Designing a minibinder against coproporphyrinogen III oxidase

The target is coproporphyrinogen III oxidase from Bacillaceae: MALEHEFYLVRDILQMDGIMHIKEKTILILDSVIIDDDLILYISDSLKWLPSKLVNFQGMSDYTGIAYYGITLFDQQSAPLLYRIFCGWRDLFLNAPSKLELTGSYIFPDEMDDMGEYEKLVFKKEDVLRQFEKMITLAEYLANGNCYIYHIGI

The starting minibinder is: DRRLELFIEFVEQRKDEKISKLLRDHEDLIRAIRSLAKELFGVDLTDEEARSILIDYAVGAAERGDLELVEQILEVV

Predicted starting complex, target first:
């Protein structure tokens, strides 16, 4: 069972209760995409450039990038760079073979841990392109204003 | 304890499925719990506080008879 990042396009800022139960409040969801955690991690350095807001039970504050475990808000200010980042990765991966093989993080798969290895990531190119193209679409809506994207971490 | 209450509320709101994913996929569960507390609740936990929360969670799992979950938690505390 793989970890996932969830992105929800909504019309209005939500209270924490609404965000925590957003799957049960489908009327609030204009559109959405789920992106694999391995893929988020692979592109994570570029995501750190995004202007964003951290959303938690104490309120909302200025942030950059995503909260890996928590909740992040993207607004119209985020839209230009969000769009260009995902377009860049989509365009790069268009050049990849249909079996997309990437090198992930250095990991220690055994708890006894006397050696590690780089995780091998294997995707169907079309699945990756579909995830990124959907995010690009969300960024286009975000650029128009009057909506927001909530990112819910793992 | 306030920190335990927040963790339990998180579990109830995110469903046990997400907690199981966090436990299975993270070798450094203490760091994950501390980061989660900071990002969702704005609370700075120490390693010992995070460990205490996990132990309390494991006690609850043991009372339910979920011995696989107990074993997973005890590996990291």
């Amino acid at each position: 069972m793989a970890l996932e990042h969830e992105f929800y396009l909504v019309r209005d800022i939500l209270q924490m209760d609404g965000i925590m139960h957003i799957k049960e409040k489908t009327i609030l969801i204009l559109d959405s995409v789920i992106i694999d955690d391995d893929l988020i991690l692979y592109i994570s350095d570029s995501l750190k450039w995004l202007p964003s807001k951290l959303v938690n039970f104490q309120g909302m504050s200025d942030y950059t990038g995503i909260a890996y475990y928590g909740i992040t808000l993207f607004d119209q200010q985020s839209a230009p760079l969000l769009y260009r980042i995902f377009c860049g990765w989509r365009d790069l991966f268009l050049n990849a073979p249909s079996k997309l093989e990437l090198t992930g993080s250095y990991i220690f798969p055994d708890e006894m841990d006397d050696m590690g290895e780089y995780e091998k990531l294997v995707f169907k190119k079309e699945d990756v392109l579909r995830q990124f193209e959907k995010m690009i679409t969300l960024a286009e809506y975000l650029a128009n204003g009057n909506c927001y994207i909530y990112h819910i971490g793992i | 304890d306030r920190r335990l209450e927040l963790f339990i509320e998180f579990v109830e709101q995110r469903k046990d499925e997400k907690i199981s994913k966090l436990l299975r996929d993270h070798e450094d569960l203490i760091r994950a719990i501390r980061s989660l507390a900071k990002e969702l609740f704005g609370v700075d936990l120490t390693d010992e506080e995070a460990r205490s929360i996990l132990i309390d969670y494991a006690v609850g799992a043991a009372e339910r008879g979920d011995l696989e979950l107990v074993e997973q938690i005890l590996e990291v505390v």

Every structure and outcome here comes from computational prediction, and none from an assay.

1. Q: The starting design is our first baseline. Its Leu40 hydrogen-bonds backbone to backbone with target Phe57 and rests against Gly70 and Ile71. Binder Asp25 grazes target Leu3, and binder His26 has no lasting contact. Is the Asp25Ile, His26Val, Leu40Gln variant expected to keep, gain or lose binding? A: It is likely to lose a great deal. No reliable pose emerges. Polar glutamine may suit leucine's site poorly, but the three effects cannot be separated.

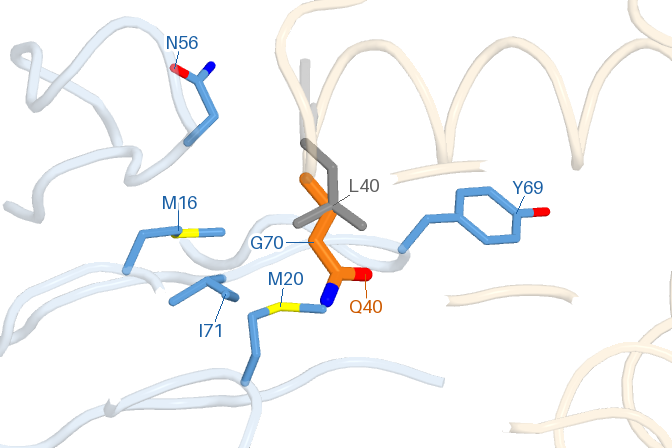
Leu40Gln (old side chain gray, new orange) is shown with target Met16, Met20, Asn56, Tyr69, Gly70 and Ile71 (blue). Here and below, any dashes link polar atoms that lie close in one sampled model; the description keeps to bonds found in a majority of the models.

2. Q: Binder Phe10 leans on target Met20, binder Lys38 brushes target Asn56, and binder Leu40 meets target Phe57, Gly70 and Ile71. Should we prioritize Phe10Met with Lys38Ala and Leu40Phe? A: No, predicted binding falls. The binder cannot be placed with confidence, perhaps because a ring crowds position 40 or methionine covers Met20 less well.

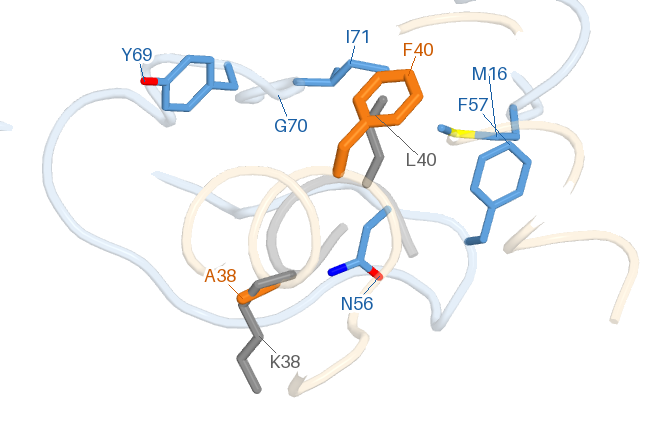
Leu40Phe and Lys38Ala are shown with target Met16, Asn56, Phe57 and Tyr69 to Ile71.

3. Q: Does Lys38Ala alone, trimming the lysine that brushes target Asn56, bind more tightly than the baseline? A: No, it is predicted to bind about as tightly. Alanine still brushes Asn56, and binder Arg3 gains contact with target Gln58. The lysine seems dispensable, which points to the other substitutions in step 2.

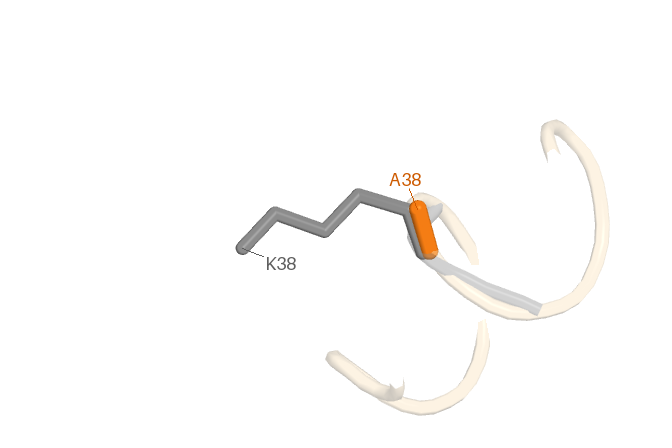
Lys38Ala is shown, with no target residue close enough to draw.

4. Q: Binder Leu22 only just reaches target Tyr69 and Ile154. What does Leu22Ile do to affinity? A: Nothing meaningful in the prediction, so the baseline stays. Isoleucine skims those residues and target Leu3, while binder His26 gains packing and a hydrogen bond with target Tyr68. Rearranging a side chain of the same size apparently leaves its contacts loose.

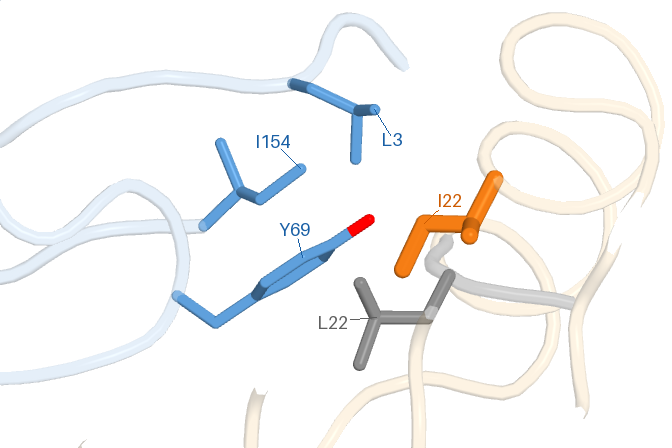
Leu22Ile is shown with target Leu3, Tyr69 and Ile154.

5. Q: Binder Lys21 lies against target Met1 and Leu3, and binder Ser35 against target Tyr69. Binder Glu39 contacts target Ala67 and Tyr69 and hydrogen-bonds to the backbone of Tyr69 and Gly70. Would Lys21Arg, Ser35Ala and Glu39Tyr together keep, gain or lose binding? A: A large loss is expected. No dependable pose remains. Losing glutamate's hydrogen bonds is one plausible cause.

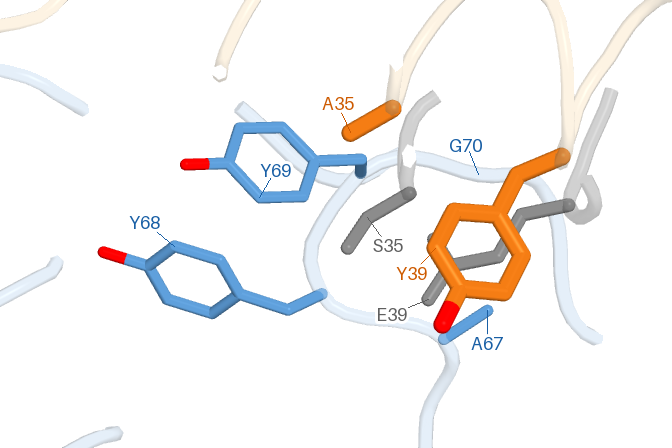
Glu39Tyr and Ser35Ala are shown with target Ala67, Tyr68, Tyr69 and Gly70.

6. Q: Binder Leu40 and Phe41 both engage target Phe57, the leucine also touching Gly70 and Ile71, while binder Arg24 has no regular partner. Does Arg24Ile with Leu40Tyr and Phe41Val deserve priority? A: No, computed binding falls sharply. The binder's placement becomes uncertain. Enlarging one hydrophobic residue while shrinking its neighbour may spoil their joint fit.

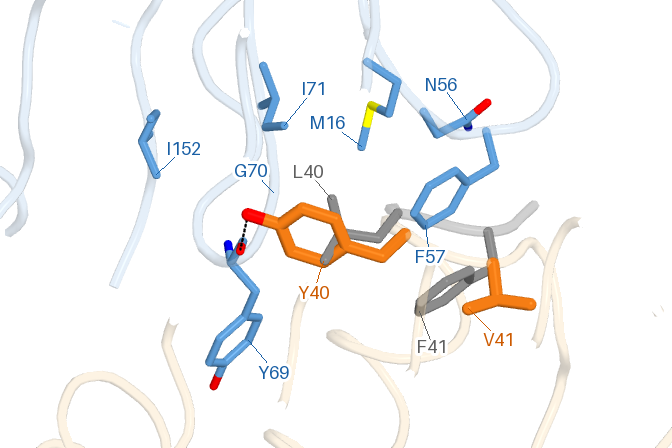
Leu40Tyr and Phe41Val are shown with target residues including Met16, Phe57, Ile71 and Ile152.

7. Q: Binder Phe41 rests on target Phe57. Does Phe41Trp bind more tightly than the baseline? A: No, it is predicted to bind less tightly. There is no trustworthy pose to inspect. Tryptophan is aromatic too, so its greater bulk or different shape is the likely problem.

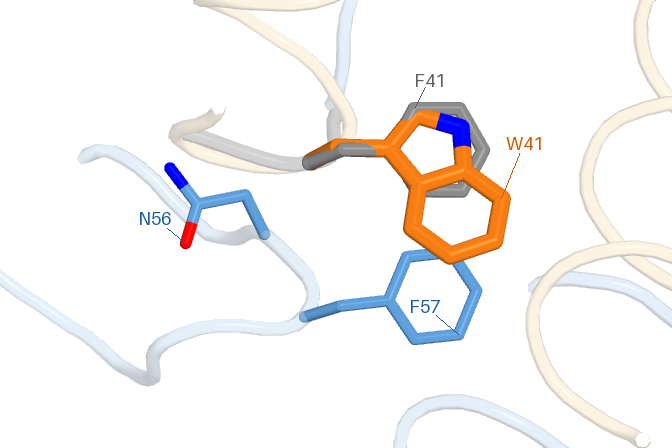
Phe41Trp is shown with target Asn56 and Phe57.

8. Q: Binder Glu39 touches target Ala67 and Tyr69 and bonds to the backbone of Tyr69 and Gly70. What does Glu39Leu do to affinity? A: It lowers predicted affinity, and no clear binding mode emerges. A carboxylate can accept hydrogen bonds from backbone amides, whereas leucine's side chain cannot, so those bonds probably help anchor the starting pose.

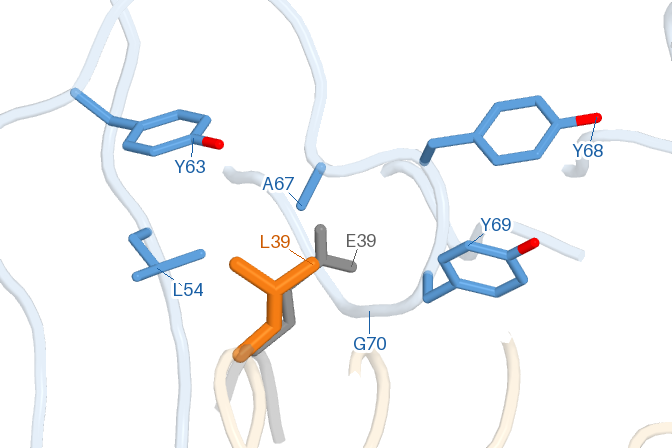
Glu39Leu is shown with target Leu54, Tyr63 and Ala67 to Gly70.

9. Q: Binder Ala32 sits against target Tyr69. Is Ala32Val expected to keep, gain or lose binding? A: It is likely to keep it, and the baseline stays. Valine retains the Tyr69 contact, and binder Arg3 gains packing and a hydrogen bond with target Gln58. The extra bulk seems tolerated but brings no clear benefit.

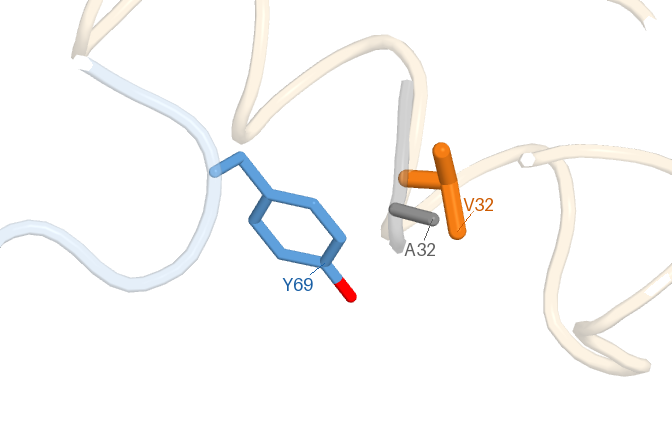
Ala32Val is shown with target Tyr69.

10. Q: Binder Leu22 makes only glancing contact with target Tyr69 and Ile154. Should we prioritize Leu22Phe? A: Yes, predicted binding rises, and this becomes the baseline. Phe22 settles against Tyr69, plausibly because its broad ring meets the tyrosine better than leucine or isoleucine can. The pose also shifts: binder Arg3, Glu9 and Lys21 gain contact with target Phe57, Met20 and Ile154, respectively. Binder Lys21 leaves target Met1, and binder Ala32 and Ser35 leave Tyr69.

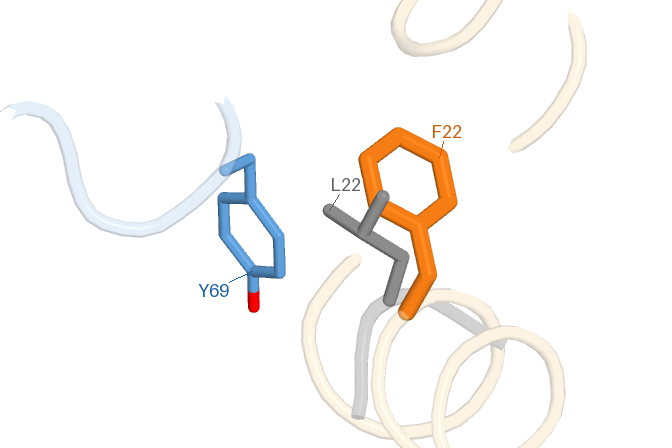
Leu22Phe is shown with target Tyr69, the old binder laid onto the new pose.

11. Q: Binder Leu29, Ser35 and Glu75 have no sustained target contact in this pose. Does the Leu29Pro, Ser35Ala, Glu75Arg variant bind more tightly? A: Yes, in the prediction, and all three substitutions join the baseline. The new residues do not engage the target either, so contacts do not explain the gain, and no single substitution can take the credit.

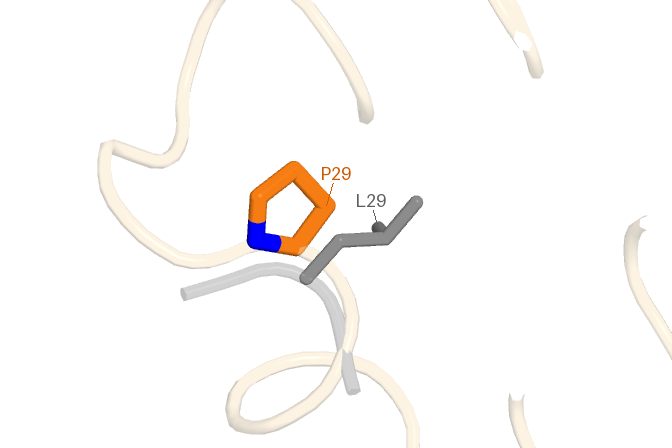
Leu29Pro is shown, with no target residue close enough to draw.

12. Q: Binder Arg3 touches target Phe57, binder Glu17 meets target Met1 and Leu3, and binder Leu40 contacts target Gly70 while bonding to Phe57's backbone. What do Arg3Gly, Glu17Arg and Leu40Phe together do to affinity? A: They lower computed affinity greatly. Gly3 scarcely reaches Phe57, and Arg17 keeps only Met1. Phe40 lies against target Leu54, Ala67 and Gly70 but lacks the backbone bond. The ring may displace that anchor, though the other losses could also matter.

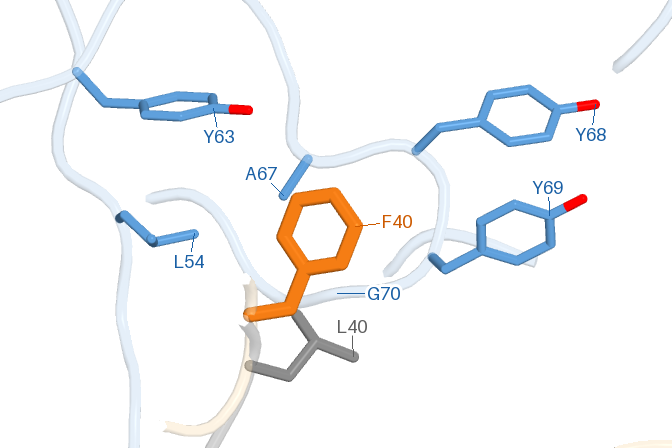
Leu40Phe is shown with target Leu54, Tyr63 and Ala67 to Gly70, the old binder laid onto the new pose.

13. Q: Binder Lys18 contacts target Leu3 and Ile154 and bonds to Gly153's backbone. Binder Phe22 meets target Tyr69, and binder Phe41 nestles among target Met16, Met20 and Phe57. Would Lys18Ser, Phe22Ile and Phe41Tyr together keep, gain or lose binding? A: A heavy loss is predicted. Ser18 touches Ile154 and bonds to its backbone, Ile22 still meets Tyr69, and Tyr41 keeps only Phe57. Binder Lys21 gains target Tyr68, but binder Phe10 and Asp25 lose their packing with Met20 and Tyr69, respectively. Poorer coverage of the methionines may contribute.

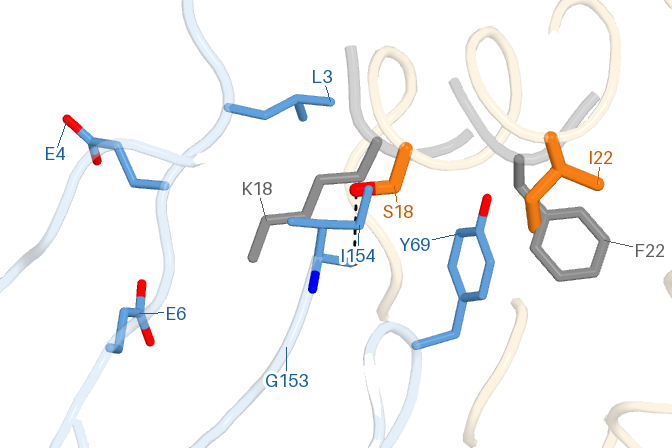
Lys18Ser and Phe22Ile are shown with target Leu3, Glu4, Glu6, Tyr69, Gly153 and Ile154.

14. Q: Binder Leu67 has no persistent contact with the target. Is Leu67Tyr worth prioritizing? A: There is no particular reason to, since predicted binding is about unchanged, and the baseline stays. Tyrosine finds no target partner either, which probably explains the indifference.

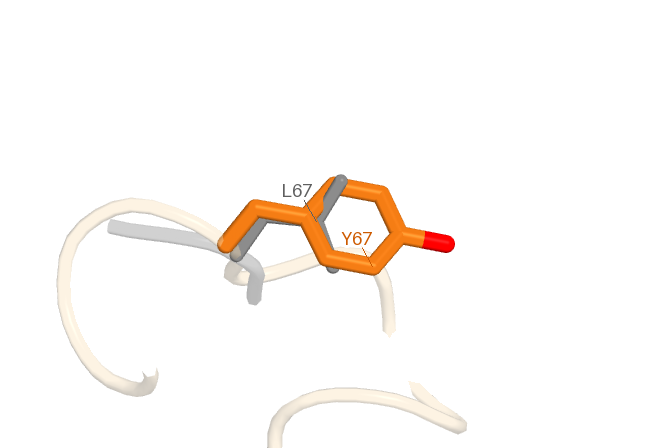
Leu67Tyr is shown, with no target residue close enough to draw.

15. Q: Lys15 sits in a binder loop without a regular target partner. Does Lys15Thr bind more tightly than the baseline? A: Yes, tighter binding is predicted, and it is carried forward. Thr15 has no partner either, but binder Phe10 gains target Ile71, while binder Arg14 loses a hydrogen bond to the backbone of target Ile154. The benefit may be indirect, through an adjustment of the loop.

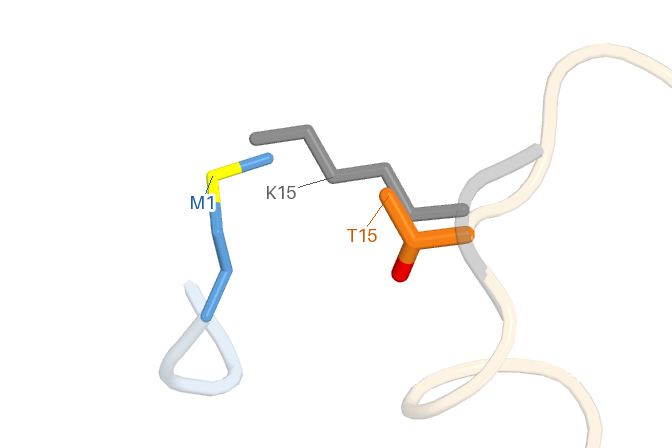
Lys15Thr is shown with target Met1.

16. Q: Binder Glu17 touches target Met1, binder Phe22 meets target Tyr69, and binder Phe41 contacts target Met16, Met20 and Phe57. What do Glu17Phe, Phe22Glu and Phe41Asn do to affinity? A: Together they lower predicted affinity steeply, leaving no credible pose. Replacing two interface rings with polar groups probably removes important hydrophobic packing, though none of these substitutions is tested alone.

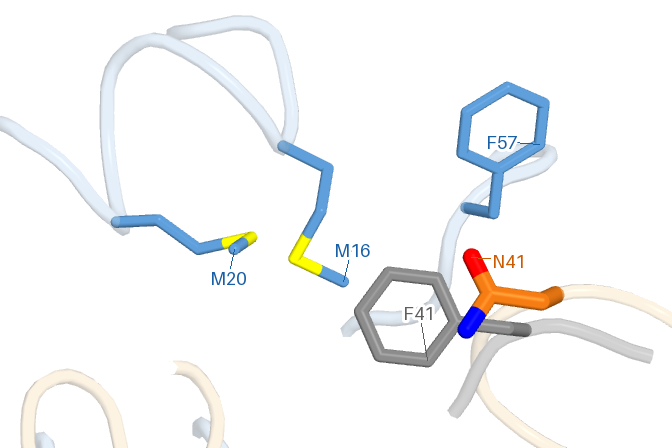
Phe41Asn is shown with target Met16, Met20 and Phe57, the variant laid onto the earlier design's pose.

17. Q: Binder Leu40 rests on target Gly70 and shares a backbone hydrogen bond with target Phe57. Is Leu40Asp expected to keep, gain or lose binding? A: It is likely to lose binding. Aspartate keeps the bond but gives up Gly70. Binder Glu9 loses target Met20 and His21, and binder Leu36 loses target Tyr69, although binder Leu6 gains target Asp17. The backbone bond alone seems insufficient, and a short, charged side chain is probably a poor replacement for leucine's nonpolar bulk.

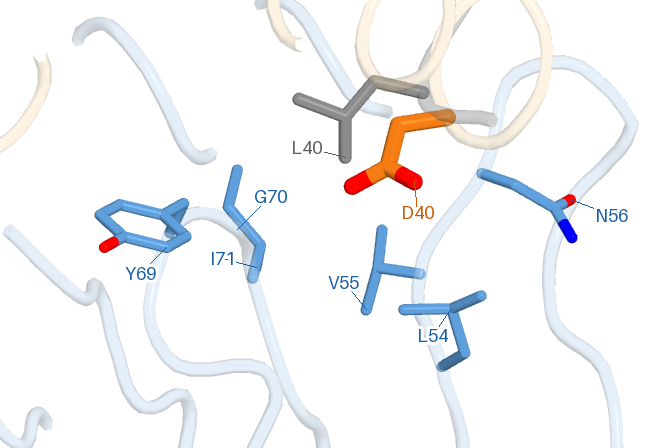
Leu40Asp is shown with target Leu54 to Asn56 and Tyr69 to Ile71.

18. Q: Binder Lys21 lies along target Leu3 and Ile154 and hydrogen-bonds to target Tyr68. Should we prioritize Lys21Glu? A: No, modelled binding falls. Glutamate keeps the packing but loses the hydrogen bond. That loss may be responsible, and a negative charge may also be unwelcome near target Asp37.

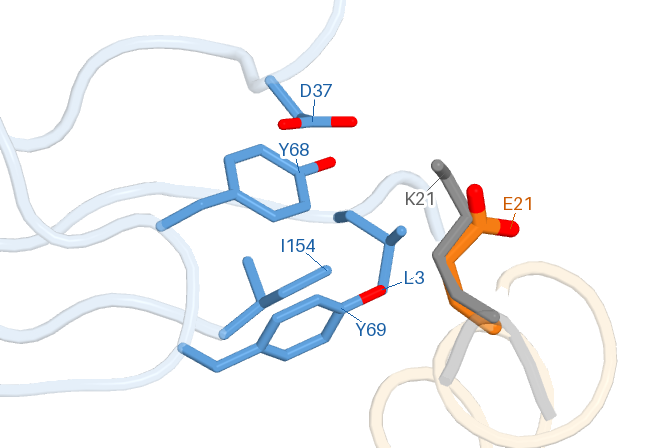
Lys21Glu is shown with target Leu3, Asp37, Tyr68, Tyr69 and Ile154.

19. Q: Binder Asp25 and Leu36 both touch target Tyr69, the aspartate also hydrogen-bonding to it, and binder Leu40 engages target Phe57 and Gly70. Does the Asp25Ser, Leu36Val, Leu40Ile variant bind more tightly? A: No, it is predicted to bind far less tightly. Ser25 lets go of Tyr69, Val36 keeps it, and Ile40 retains the backbone bond but leans on Phe57 instead of Gly70. The pose shifts, bringing binder Ala35 to Tyr69 and binder Glu39 to target Ala67 and Tyr68's backbone. Binder Arg3, Leu6 and Phe10 lose target Phe57, Met20 and Ile71, respectively. The lost Tyr69 bond and the loosened first helix may both contribute.

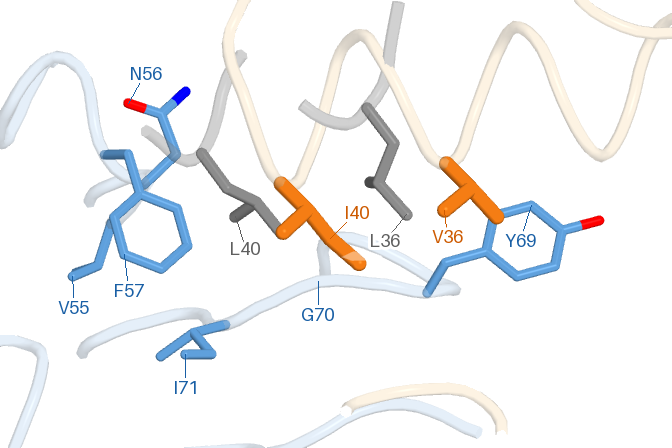
Leu40Ile and Leu36Val are shown with target Val55 to Phe57 and Tyr69 to Ile71.

The best design is the baseline from step 15, carrying Lys15Thr, Leu22Phe, Leu29Pro, Ser35Ala and Glu75Arg. It is predicted to bind far better than the start, with a confidently modelled interface. Its sequence is: DRRLELFIEFVEQRTDEKISKFLRDHEDPIRAIRALAKELFGVDLTDEEARSILIDYAVGAAERGDLELVEQILRVV

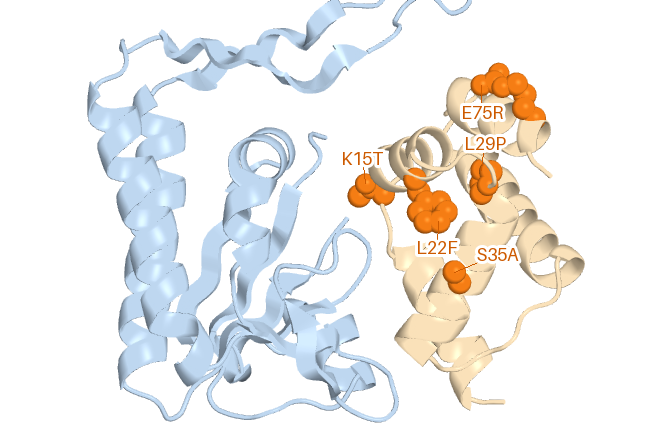
The final complex is shown with the target pale blue, the binder pale orange and side chains that differ from the start as orange spheres.

What does this target want from a binder? The predictions favor a closely fitted hydrophobic pair: binder Leu40 against target Gly70, with its backbone bonded to target Phe57, and binder Phe41 among target Met16, Met20 and Phe57. Every variant altering either fares worse, although only Leu40Asp and Phe41Trp are tested alone. On the binder's first helix, Leu6, Glu9 and Phe10 also cover target Met20.

Around target Tyr69, the predictions favor phenylalanine at binder position 22, accompanied by Asp25, His26 and Leu36. At binder position 21 they prefer lysine, which bonds to target Tyr68, over glutamate. At position 39 they prefer glutamate over leucine, at least in the starting pose; in the final one it rests against target Leu54. They also favor binder Thr15 and, as a group, Pro29, Ala35 and Arg75, despite their lack of steady target contacts. They argue against charge or aromatic bulk at position 40, a larger ring or a polar group at 41, and substitutions that sacrifice hydrogen bonds to the target's loop from Tyr68 to Gly70.